# Nanobody substitutions against a Pseudonocardia STAS domain-containing protein

The target was a STAS domain-containing protein from Pseudonocardia.

Target sequence: MDDRDAKVVALPSLREYPGGTPLELRAVRPVPWLALLLMAGEIDLTNCFEMGSWVESHAADRVVVDLTCVELLAACGARRLAEAQETFRRRGSEMRVVVSGDPLQEQLLRVVGSFDLHGSVASACRER

Starting nanobody (both chains numbered sequentially): EVQLVESGGGLVQAGGSLRLSCVASGITLDNNVNAWYRQPPGNERDWVATIYGDLKLYADSVKGRFTVSRDNAKNTLYLQMNSLEPEDTATYYCWDQERDIWGQGTLVTVSS

A model of the two together, with the target as the first chain:
């Protein structure tokens, strides 16, 4: 993957995905070594592949996936995040996940993979 | 148009404090990444602090001494600098990531 093409070039419509459940995706880079990936809405079979591909398109020493505004996380979405984490590990990057506080979301993530889970964006961004 | 204007720089004695301001016009700072950078004399521009919502990040050299904040009602970014050292001498710039714009800079000189 060419890292030059990994920047956020075009976000999907904030409230529309083709065929789908509304999911908002936004990337910010608070500092050059950190990509903060914000998600809001629902992640399910209609959008989990595109969500996973979008996550993997970002290049940074640390990638923080913020699920605090994700109202529904289906298993396919959690599995796509686990795949993204493995891709980042192979690139020498680190992925961290911020959970919404919903026990079901957190339990799903723990069942699907070995994520580095954080209760806040601040925690996920600072521990260095 | 879109503009960032820094102020509050000046000469201060080591151990002293200054507060820098960056007033934005033509854009709203809310829900955006803003940062302070500094350029010491004869050196490259270095990152100092970033604010995004409640997230505040600092370079190791300024942690515990500097605080970044934002007043959305005044559309202004602040940098509170305490316990200043001569090594903090630099031109300080504010930055808006979304528009990739910089202010003109404000000079801070810290004397021994």
């Amino acid at each position: 993957m060419d890292d030059r093409d990994a920047k956020v070039v075009a976000l999907p419509s904030l409230r529309e995905y083709p065929g789908g459940t509304p999911l908002e995706l936004r990337a910010v880079r608070p500092v050059p070594w950190l990509a903060l990936l914000l998600m809001a809405g629902e992640i399910d079979l209609t959008n989990c592949f595109e969500m996973g591909s979008w996550v993997e398109s970002h290049a940074a020493d640390r990638v923080v996936v913020d699920l605090t505004c994700v109202e529904l996380l289906a298993a396919c979405g959690a599995r796509r995040l686990a795949e993204a984490q493995e891709t980042f590990r192979r690139r020498g990057s680190e992925m961290r996940v911020v959970v919404s506080g919903d026990p079901l979301q957190e339990q799903l993530l723990r069942v699907v993979g070995s994520f580095d889970l954080h209760g806040s964006v601040a925690s996920a961004c600072r521990e260095r | 148009e879109v503009q960032l204007v820094e102020s509050g720089g000046g000469l201060v004695q080591a151990g002293g404090s200054l507060r820098l301001s960056c007033v934005a016009s033509g854009i709203t700072l809310d829900n955006n990444v803003n940062a302070w950078y500094r350029q010491p004399p004869g050196n490259e521009r270095d990152w100092v602090a970033t604010i995004y919502g409640d997230l505040k990040l600092y370079a190791d050299s300024v942690k515990g001494r500097f605080t970044v904040s934002r007043d959305n009602a005044k559309n202004t970014l602040y940098l509170q600098m305490n316990s200043l050292e001569p090594e903090d001498t630099a031109t300080y710039y504010c930055w808006d990531q979304e528009r990739d714009i910089w202010g003109q800079g404000t000079l801070v000189t810290v004397s021994s």

All structures and binding outcomes below were predicted computationally, and none was measured.

## Variant 1

p.Val33Ile + p.Thr50Val + p.Leu55Phe + p.Leu57His scored far below the starting design, which remained the running best. No reliable complex emerged. In CDR2, Thr50 had hydrogen-bonded to the backbone of target Pro30, which valine's side chain cannot do. Both leucines had touched target Cys125, while Val33 in CDR1 had made little contact. No single cause could be isolated.

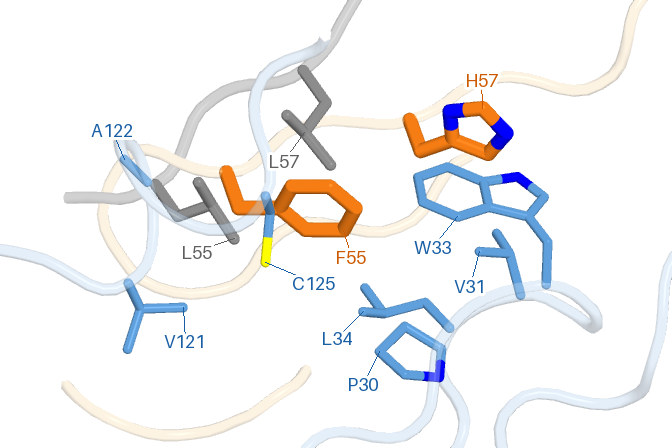
p.Leu55Phe and p.Leu57His near target Pro30, Val31 and Cys125, with old side chains gray, new ones orange and target residues blue. The close-ups each come from a single predicted structure, whose polar contacts are dashed; only those that persist from model to model count as bonds in the text.

## Variant 2

p.Asn31Gly was predicted to be neutral and was not kept. Asn31 in CDR1 had formed a backbone hydrogen bond to target Arg26, which glycine only grazed, suggesting that the bond contributed little.

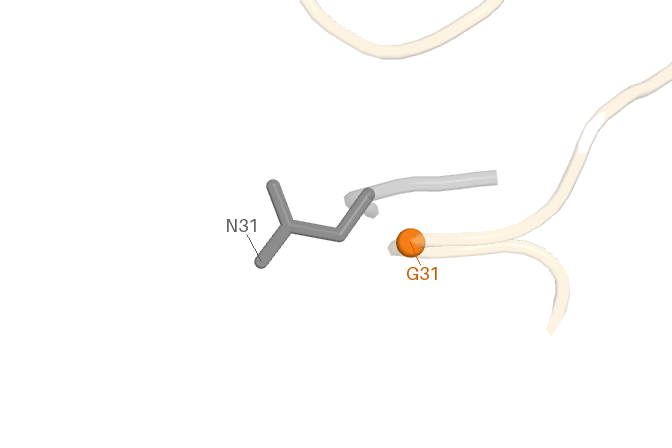
p.Asn31Gly, with no target residue near enough to be drawn.

## Variant 3

Predicted affinity fell sharply with p.Val33Ile + p.Tyr52Lys, and the binder's placement became uncertain. Tyr52 in CDR2 had rested against target Val28, Leu36 and Leu38. Lysine's charge may have suited this nonpolar patch poorly, although it was not tested alone.

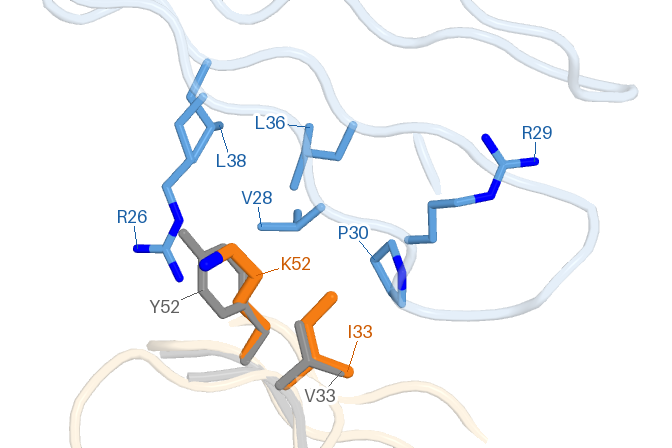
p.Tyr52Lys and p.Val33Ile, overlaid on the earlier pose, near target Val28, Pro30, Leu36 and Leu38.

## Variant 4

p.Val33Ile + p.Lys56Tyr + p.Gln97Ile + p.Glu98Asp was expected to be a much weaker binder. Gln97 in CDR3 had hydrogen-bonded to the backbone of target Arg29, whereas Lys56 and Glu98 had no consistent contacts. Isoleucine lacks glutamine's amide, but without a dependable model the cause remained open.

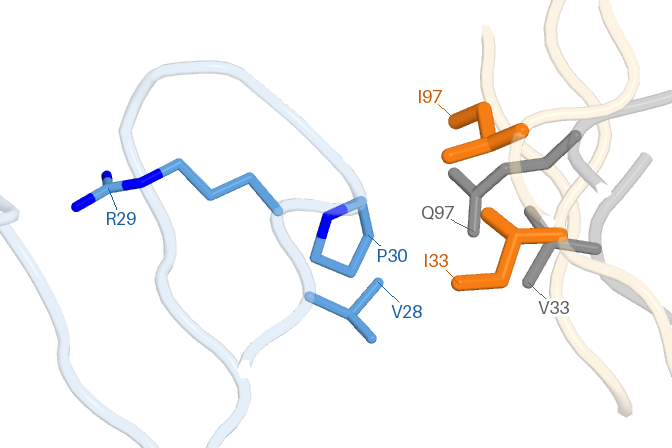
p.Val33Ile and p.Gln97Ile beside target Val28, Arg29 and Pro30.

## Variant 5

p.Tyr52Glu + p.Leu55Phe + p.Lys56Glu + p.Gln97Asp was predicted to be strongly deleterious, with no credible binding mode. Of its three new acidic groups, one replaced the ring lying against target Val28, Leu36 and Leu38, where shedding water from a charge would probably be costly.

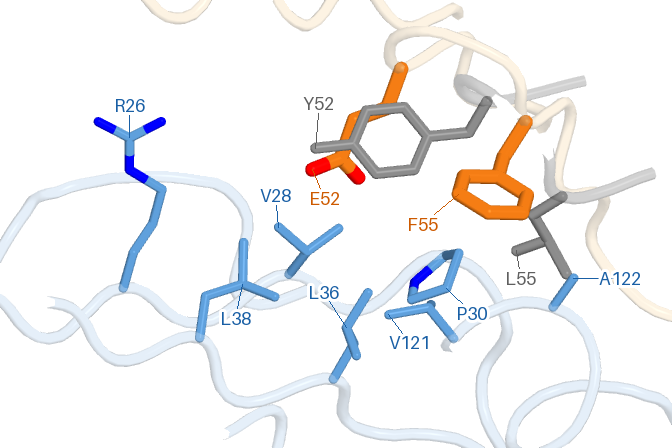
p.Leu55Phe and p.Tyr52Glu near target Val28, Pro30, Leu36 and Val121.

## Variant 6

p.Val33Ile + p.Leu57Phe scored above the starting design and became the running best. Ile33 settled against target Pro30, which valine had only brushed. Phe57 kept leucine's contacts with target Val31 and Cys125 and added Pro30, Trp33 and Leu34. The pose shifted, and binder Leu55 left Pro30.

The larger hydrophobic side chains plausibly filled the interface better, though their contributions were not separated. Ile33's presence here suggested that its companion substitutions had driven the losses in variants 1, 3 and 4.

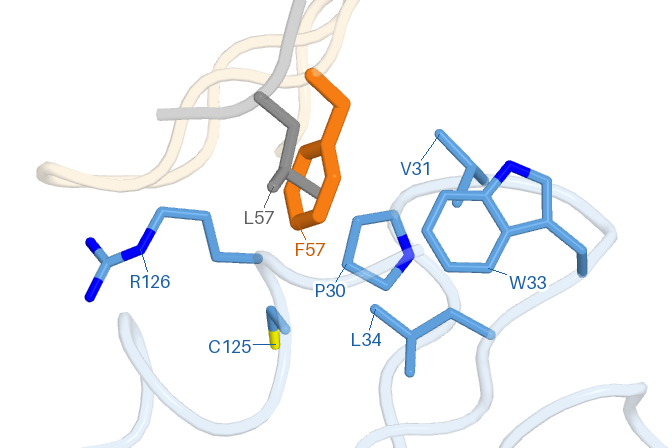
p.Leu57Phe among target Pro30, Val31, Trp33, Leu34 and Cys125.

## Variant 7

Predicted binding was much weaker for p.Ile33Thr + p.Thr50Ile + p.Tyr52Trp + p.Phe57Tyr than for the running best, and no trustworthy pose was found. The variant removed the hydroxyl that bonded to target Pro30, enlarged the ring beside target Val28, and put hydroxyls at two hydrophobic contacts. Any of these could have contributed.

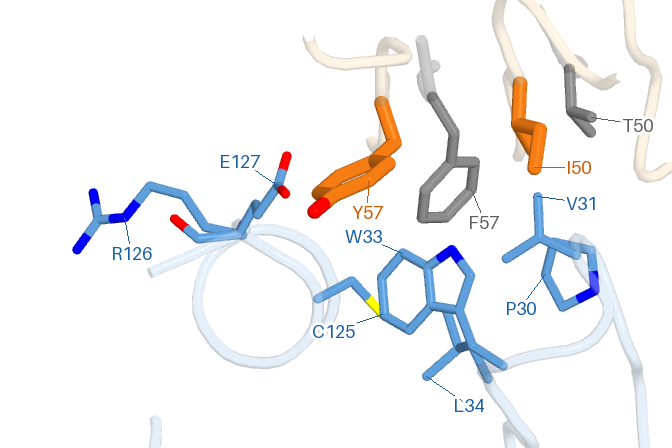
p.Phe57Tyr and p.Thr50Ile near target Pro30, Val31, Trp33 and Cys125.

## Variant 8

p.Tyr52Arg + p.Leu55Asp + p.Phe57Lys + p.Gln97Met scored far below the running best, without a convincing complex. Three largely nonpolar CDR2 contacts became charged, including Leu55, which had lain against target Val121, Ala122 and Cys125. Lost hydrophobic packing was a likely cause, though the glutamine that bonded to target Arg29 was also removed.

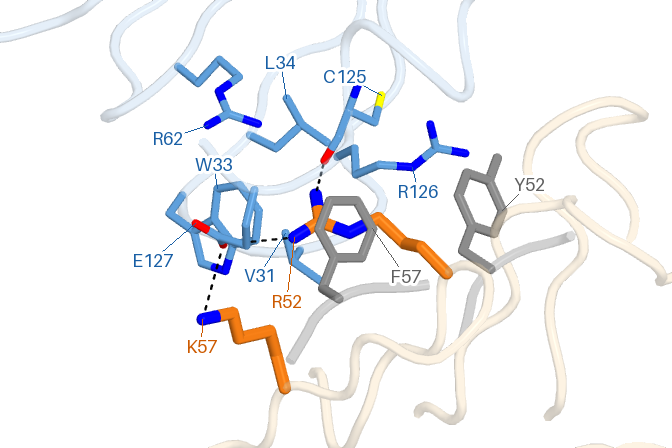
p.Tyr52Arg and p.Phe57Lys, shown with target Val31, Trp33, Arg62 and Cys125.

## Variant 9

With p.Phe57Val alone, predicted affinity fell steeply and the binder could not be placed reliably. Phenylalanine had bridged the target loop around Val31 and Trp33 and the helix at Cys125. Valine was probably too short to span this gap, which even the original leucine had crossed.

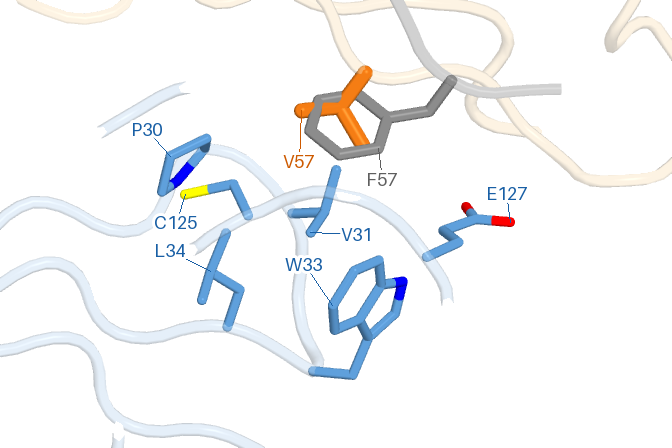
p.Phe57Val facing target Pro30, Val31, Trp33 and Cys125.

## Variant 10

p.Ile33Leu + p.Thr50Trp + p.Phe57Met + p.Gln97Asp was predicted to be highly deleterious and gave no dependable model. Tryptophan may have crowded target Pro30, where the small Thr50 had fitted. The variant also reshaped position 33 and removed both the ring at 57 and the amide at 97, so the cause was unresolved.

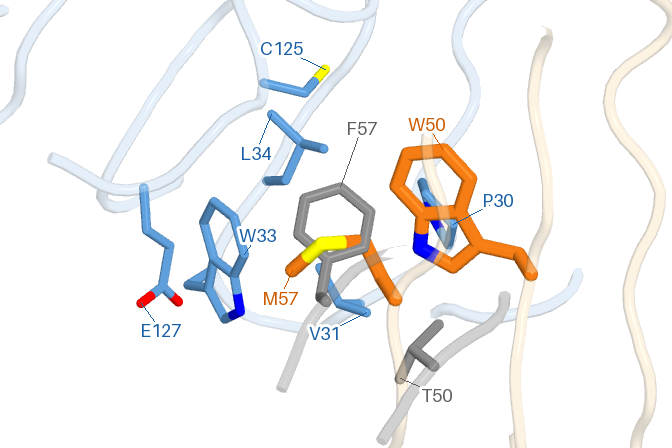
p.Phe57Met and p.Thr50Trp near target Pro30, Val31, Trp33 and Cys125.

## Variant 11

p.Ile33Gln + p.Tyr52Ile + p.Leu55Val + p.Gln97Phe was expected to be a far weaker binder than the running best. It adopted a different pose, in which Gln33 lost target Pro30 and only skimmed Leu36 and Val121. Ile52 met target Pro30, Val121 and Cys125, and Val55 met Ala122 and Arg126. Phe97 lay against target Arg26, Val28 and Leu38, with a backbone hydrogen bond to Arg26. These contacts did not readily explain the loss.

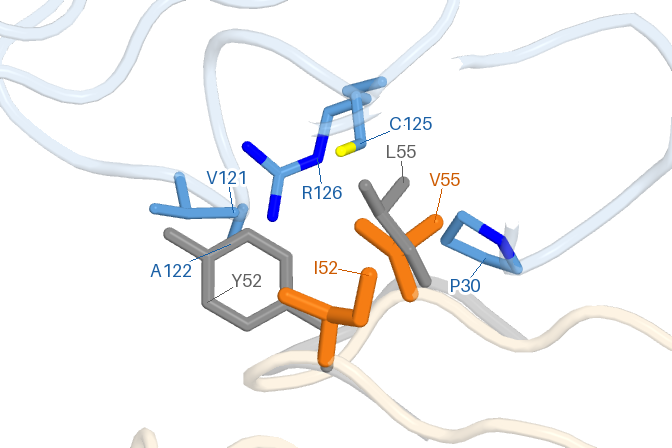
p.Tyr52Ile and p.Leu55Val, with the old binder overlaid on the new pose, near target Pro30, Val121, Ala122 and Cys125.

## Variant 12

Predicted affinity rose sharply with p.Tyr52Met, which was carried into the running best. Tyrosine had touched target Val28, whereas methionine reached Pro30 and Cys125. As the pose shifted, framework Trp47 gained target Pro32, Phe57 gained Glu127 and Gln97 gained Val28. Leu55 lost target Val121, and Phe57 lost Pro30 and Leu34. A flexible, unbranched, nonpolar chain apparently fitted between the target's loop and helix better than a rigid ring.

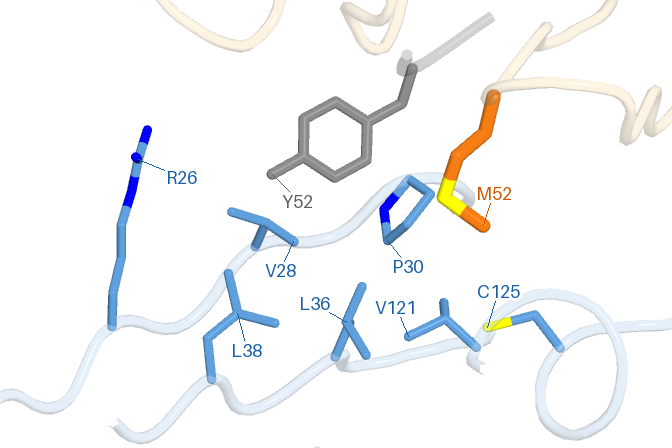
p.Tyr52Met among target Val28, Pro30, Leu36 and Cys125.

## Variant 13

p.Ile33Phe + p.Tyr58Arg scored well below the new running best. Phe33 kept target Pro30 and added Val8 and Val28, while position 58 in CDR2 had no steady contact before or after. The added contacts did not account for the result; ring bulk or an indirect effect of arginine may have been responsible.

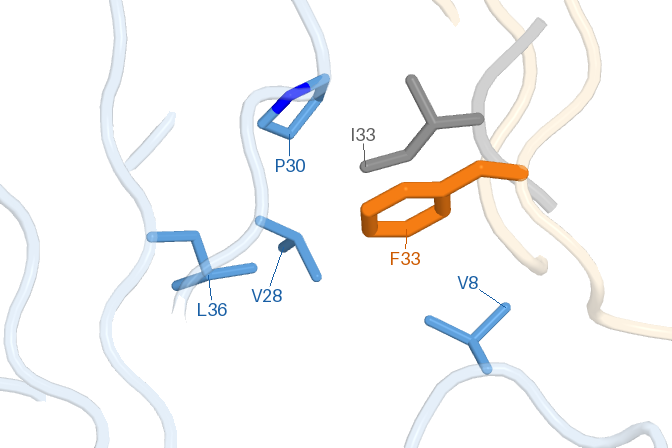
p.Ile33Phe beside target Val8, Val28, Pro30 and Leu36.

## Variant 14

p.Gln97Arg made predicted binding much weaker and left the pose uncertain. Glutamine had rested on target Val28, in a segment that also carries Arg26 and Arg29. A long, positively charged side chain may have been crowded or repelled there.

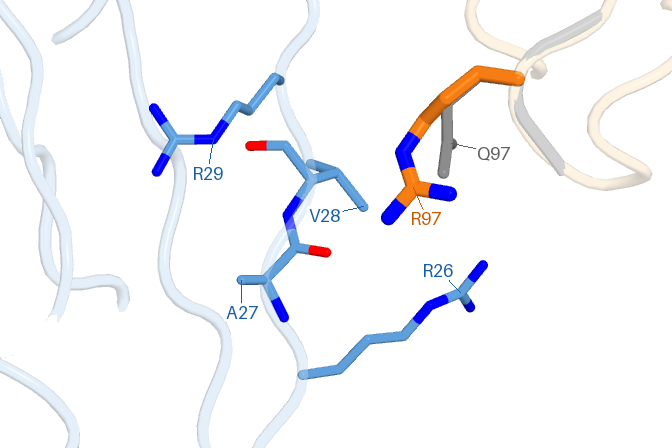
p.Gln97Arg, overlaid on the earlier pose, near target Arg26, Val28 and Arg29.

## Variant 15

p.Ile33Leu + p.Phe57Ile was expected to be a much weaker binder, and no reliable complex was obtained. Ile33 had contacted target Pro30, and Phe57 had covered target Val31, Trp33, Cys125 and Glu127. Both replacements were hydrophobic, suggesting that shape mattered at one or both sites.

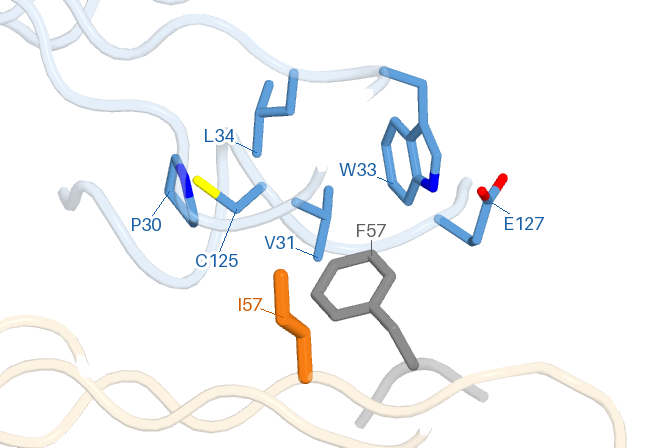
p.Phe57Ile near target Val31, Trp33, Cys125 and Glu127.

## Variant 16

Predicted affinity fell far below that of the running best with p.Met52Asp + p.Glu98Pro, which yielded no credible pose. Short, charged aspartate was unlikely to reproduce methionine's packing against target Pro30 and Cys125. Glu98 had only grazed target Arg26, but proline could also have distorted CDR3.

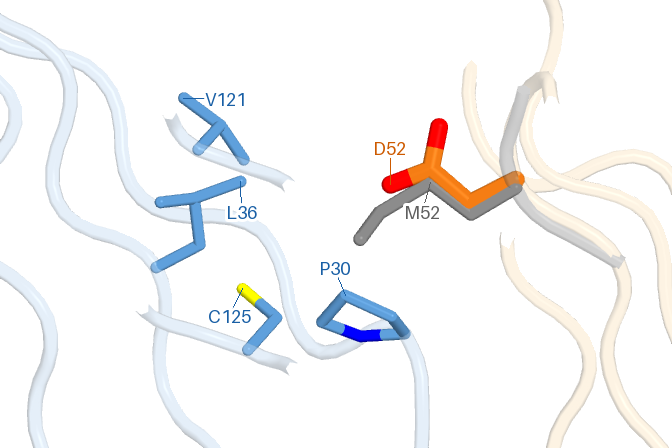
p.Met52Asp, overlaid on the earlier pose, near target Pro30, Leu36, Val121 and Cys125.

## Variant 17

On its own, p.Ile33Leu was predicted to be strongly deleterious. Leucine kept target Pro30 and added Val28, but the pose shifted. Binder Met52 and Leu55 both lost target Cys125, gaining Leu36 and Val121 respectively, and Phe57 exchanged target Trp33 for Pro30. Moving a side-chain branch by one carbon seemed enough to unseat CDR2, which may also have contributed in variants 10 and 15.

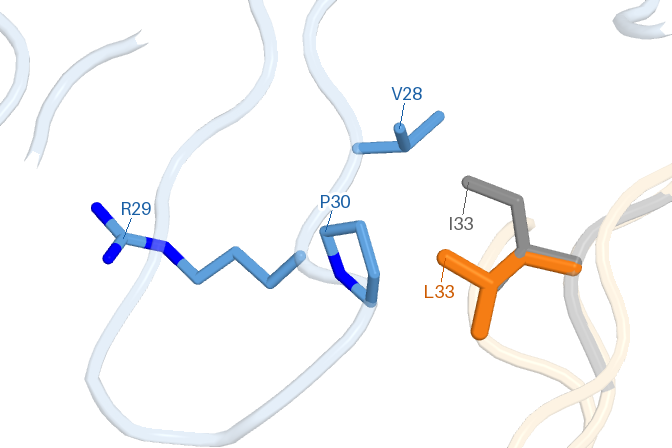
p.Ile33Leu, with the old binder overlaid on the new pose, beside target Val28, Arg29 and Pro30.

## Variant 18

p.Asn31Gly + p.Lys56Leu + p.Gln97Ile + p.Glu98Thr scored above the running best and replaced it. Ile97 kept target Val28 and added Pro30, and both Ile97 and Thr98 formed backbone hydrogen bonds to target Arg26. Gly31 lightly touched target Lys7, Val8 and Val9, where asparagine had no steady contact, and position 56 remained uninvolved.

The contacts pointed to CDR3 as the source of the gain, although no substitution was isolated in this background. Ile97 had also appeared in the low-scoring variant 4, so its effect probably depended on the surrounding sequence.

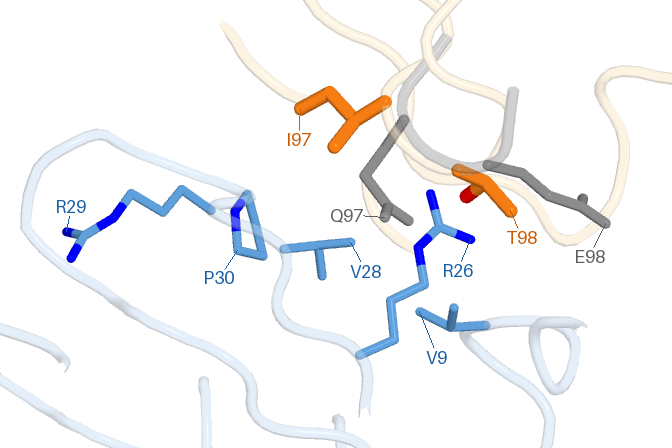
p.Gln97Ile and p.Glu98Thr, with the old binder overlaid on the new pose, near target Arg26, Val28 and Pro30.

## Final design and interface preferences

Variant 18 was the overall best, carrying p.Asn31Gly + p.Val33Ile + p.Tyr52Met + p.Lys56Leu + p.Leu57Phe + p.Gln97Ile + p.Glu98Thr. Its interface was modelled with confidence, and its predicted binding was much stronger than that of the starting design.

Final sequence: EVQLVESGGGLVQAGGSLRLSCVASGITLDGNINAWYRQPPGNERDWVATIMGDLLFYADSVKGRFTVSRDNAKNTLYLQMNSLEPEDTATYYCWDITRDIWGQGTLVTVSS

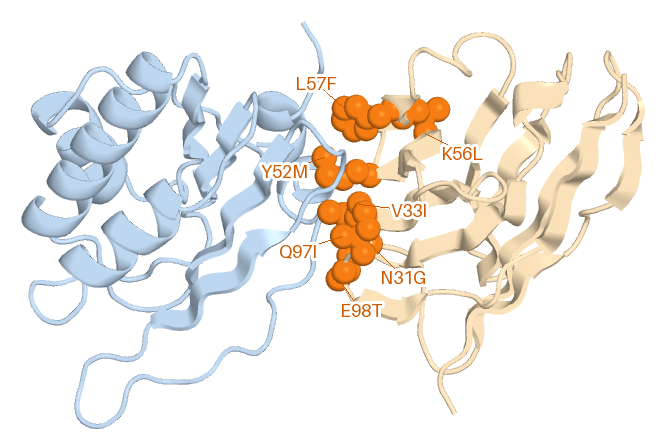
The final complex, with the target pale blue, the binder pale orange and side chains that differ from the start as orange spheres.

The predictions favored a closely fitted, mostly hydrophobic surface around target Pro30, which was contacted by binder Ile33, Thr50, Met52 and Ile97. Position 33 preferred isoleucine to leucine, and position 52 preferred flexible methionine to tyrosine. Thr50 supplied a small hydroxyl-bearing side chain for the Pro30 backbone, although it was never replaced alone.

Around this core, the favored design placed the aromatic rings of Trp47 and Phe57 on the target's Val31 to Trp33 loop, and Leu55 against target Ala122, Cys125 and Arg126. In CDR3, Ile97 covered target Val28 and, with Thr98, made backbone hydrogen bonds to Arg26.

The clearest substitutions to avoid, each predicted to be strongly deleterious alone, were leucine at 33, valine at 57 and arginine at 97. Charges at 52, 55 or 57 and replacements of Thr50 were also disfavored, though only in combinations. Throughout, the predictions appeared to reward side-chain fit more than added bulk or extra contacts.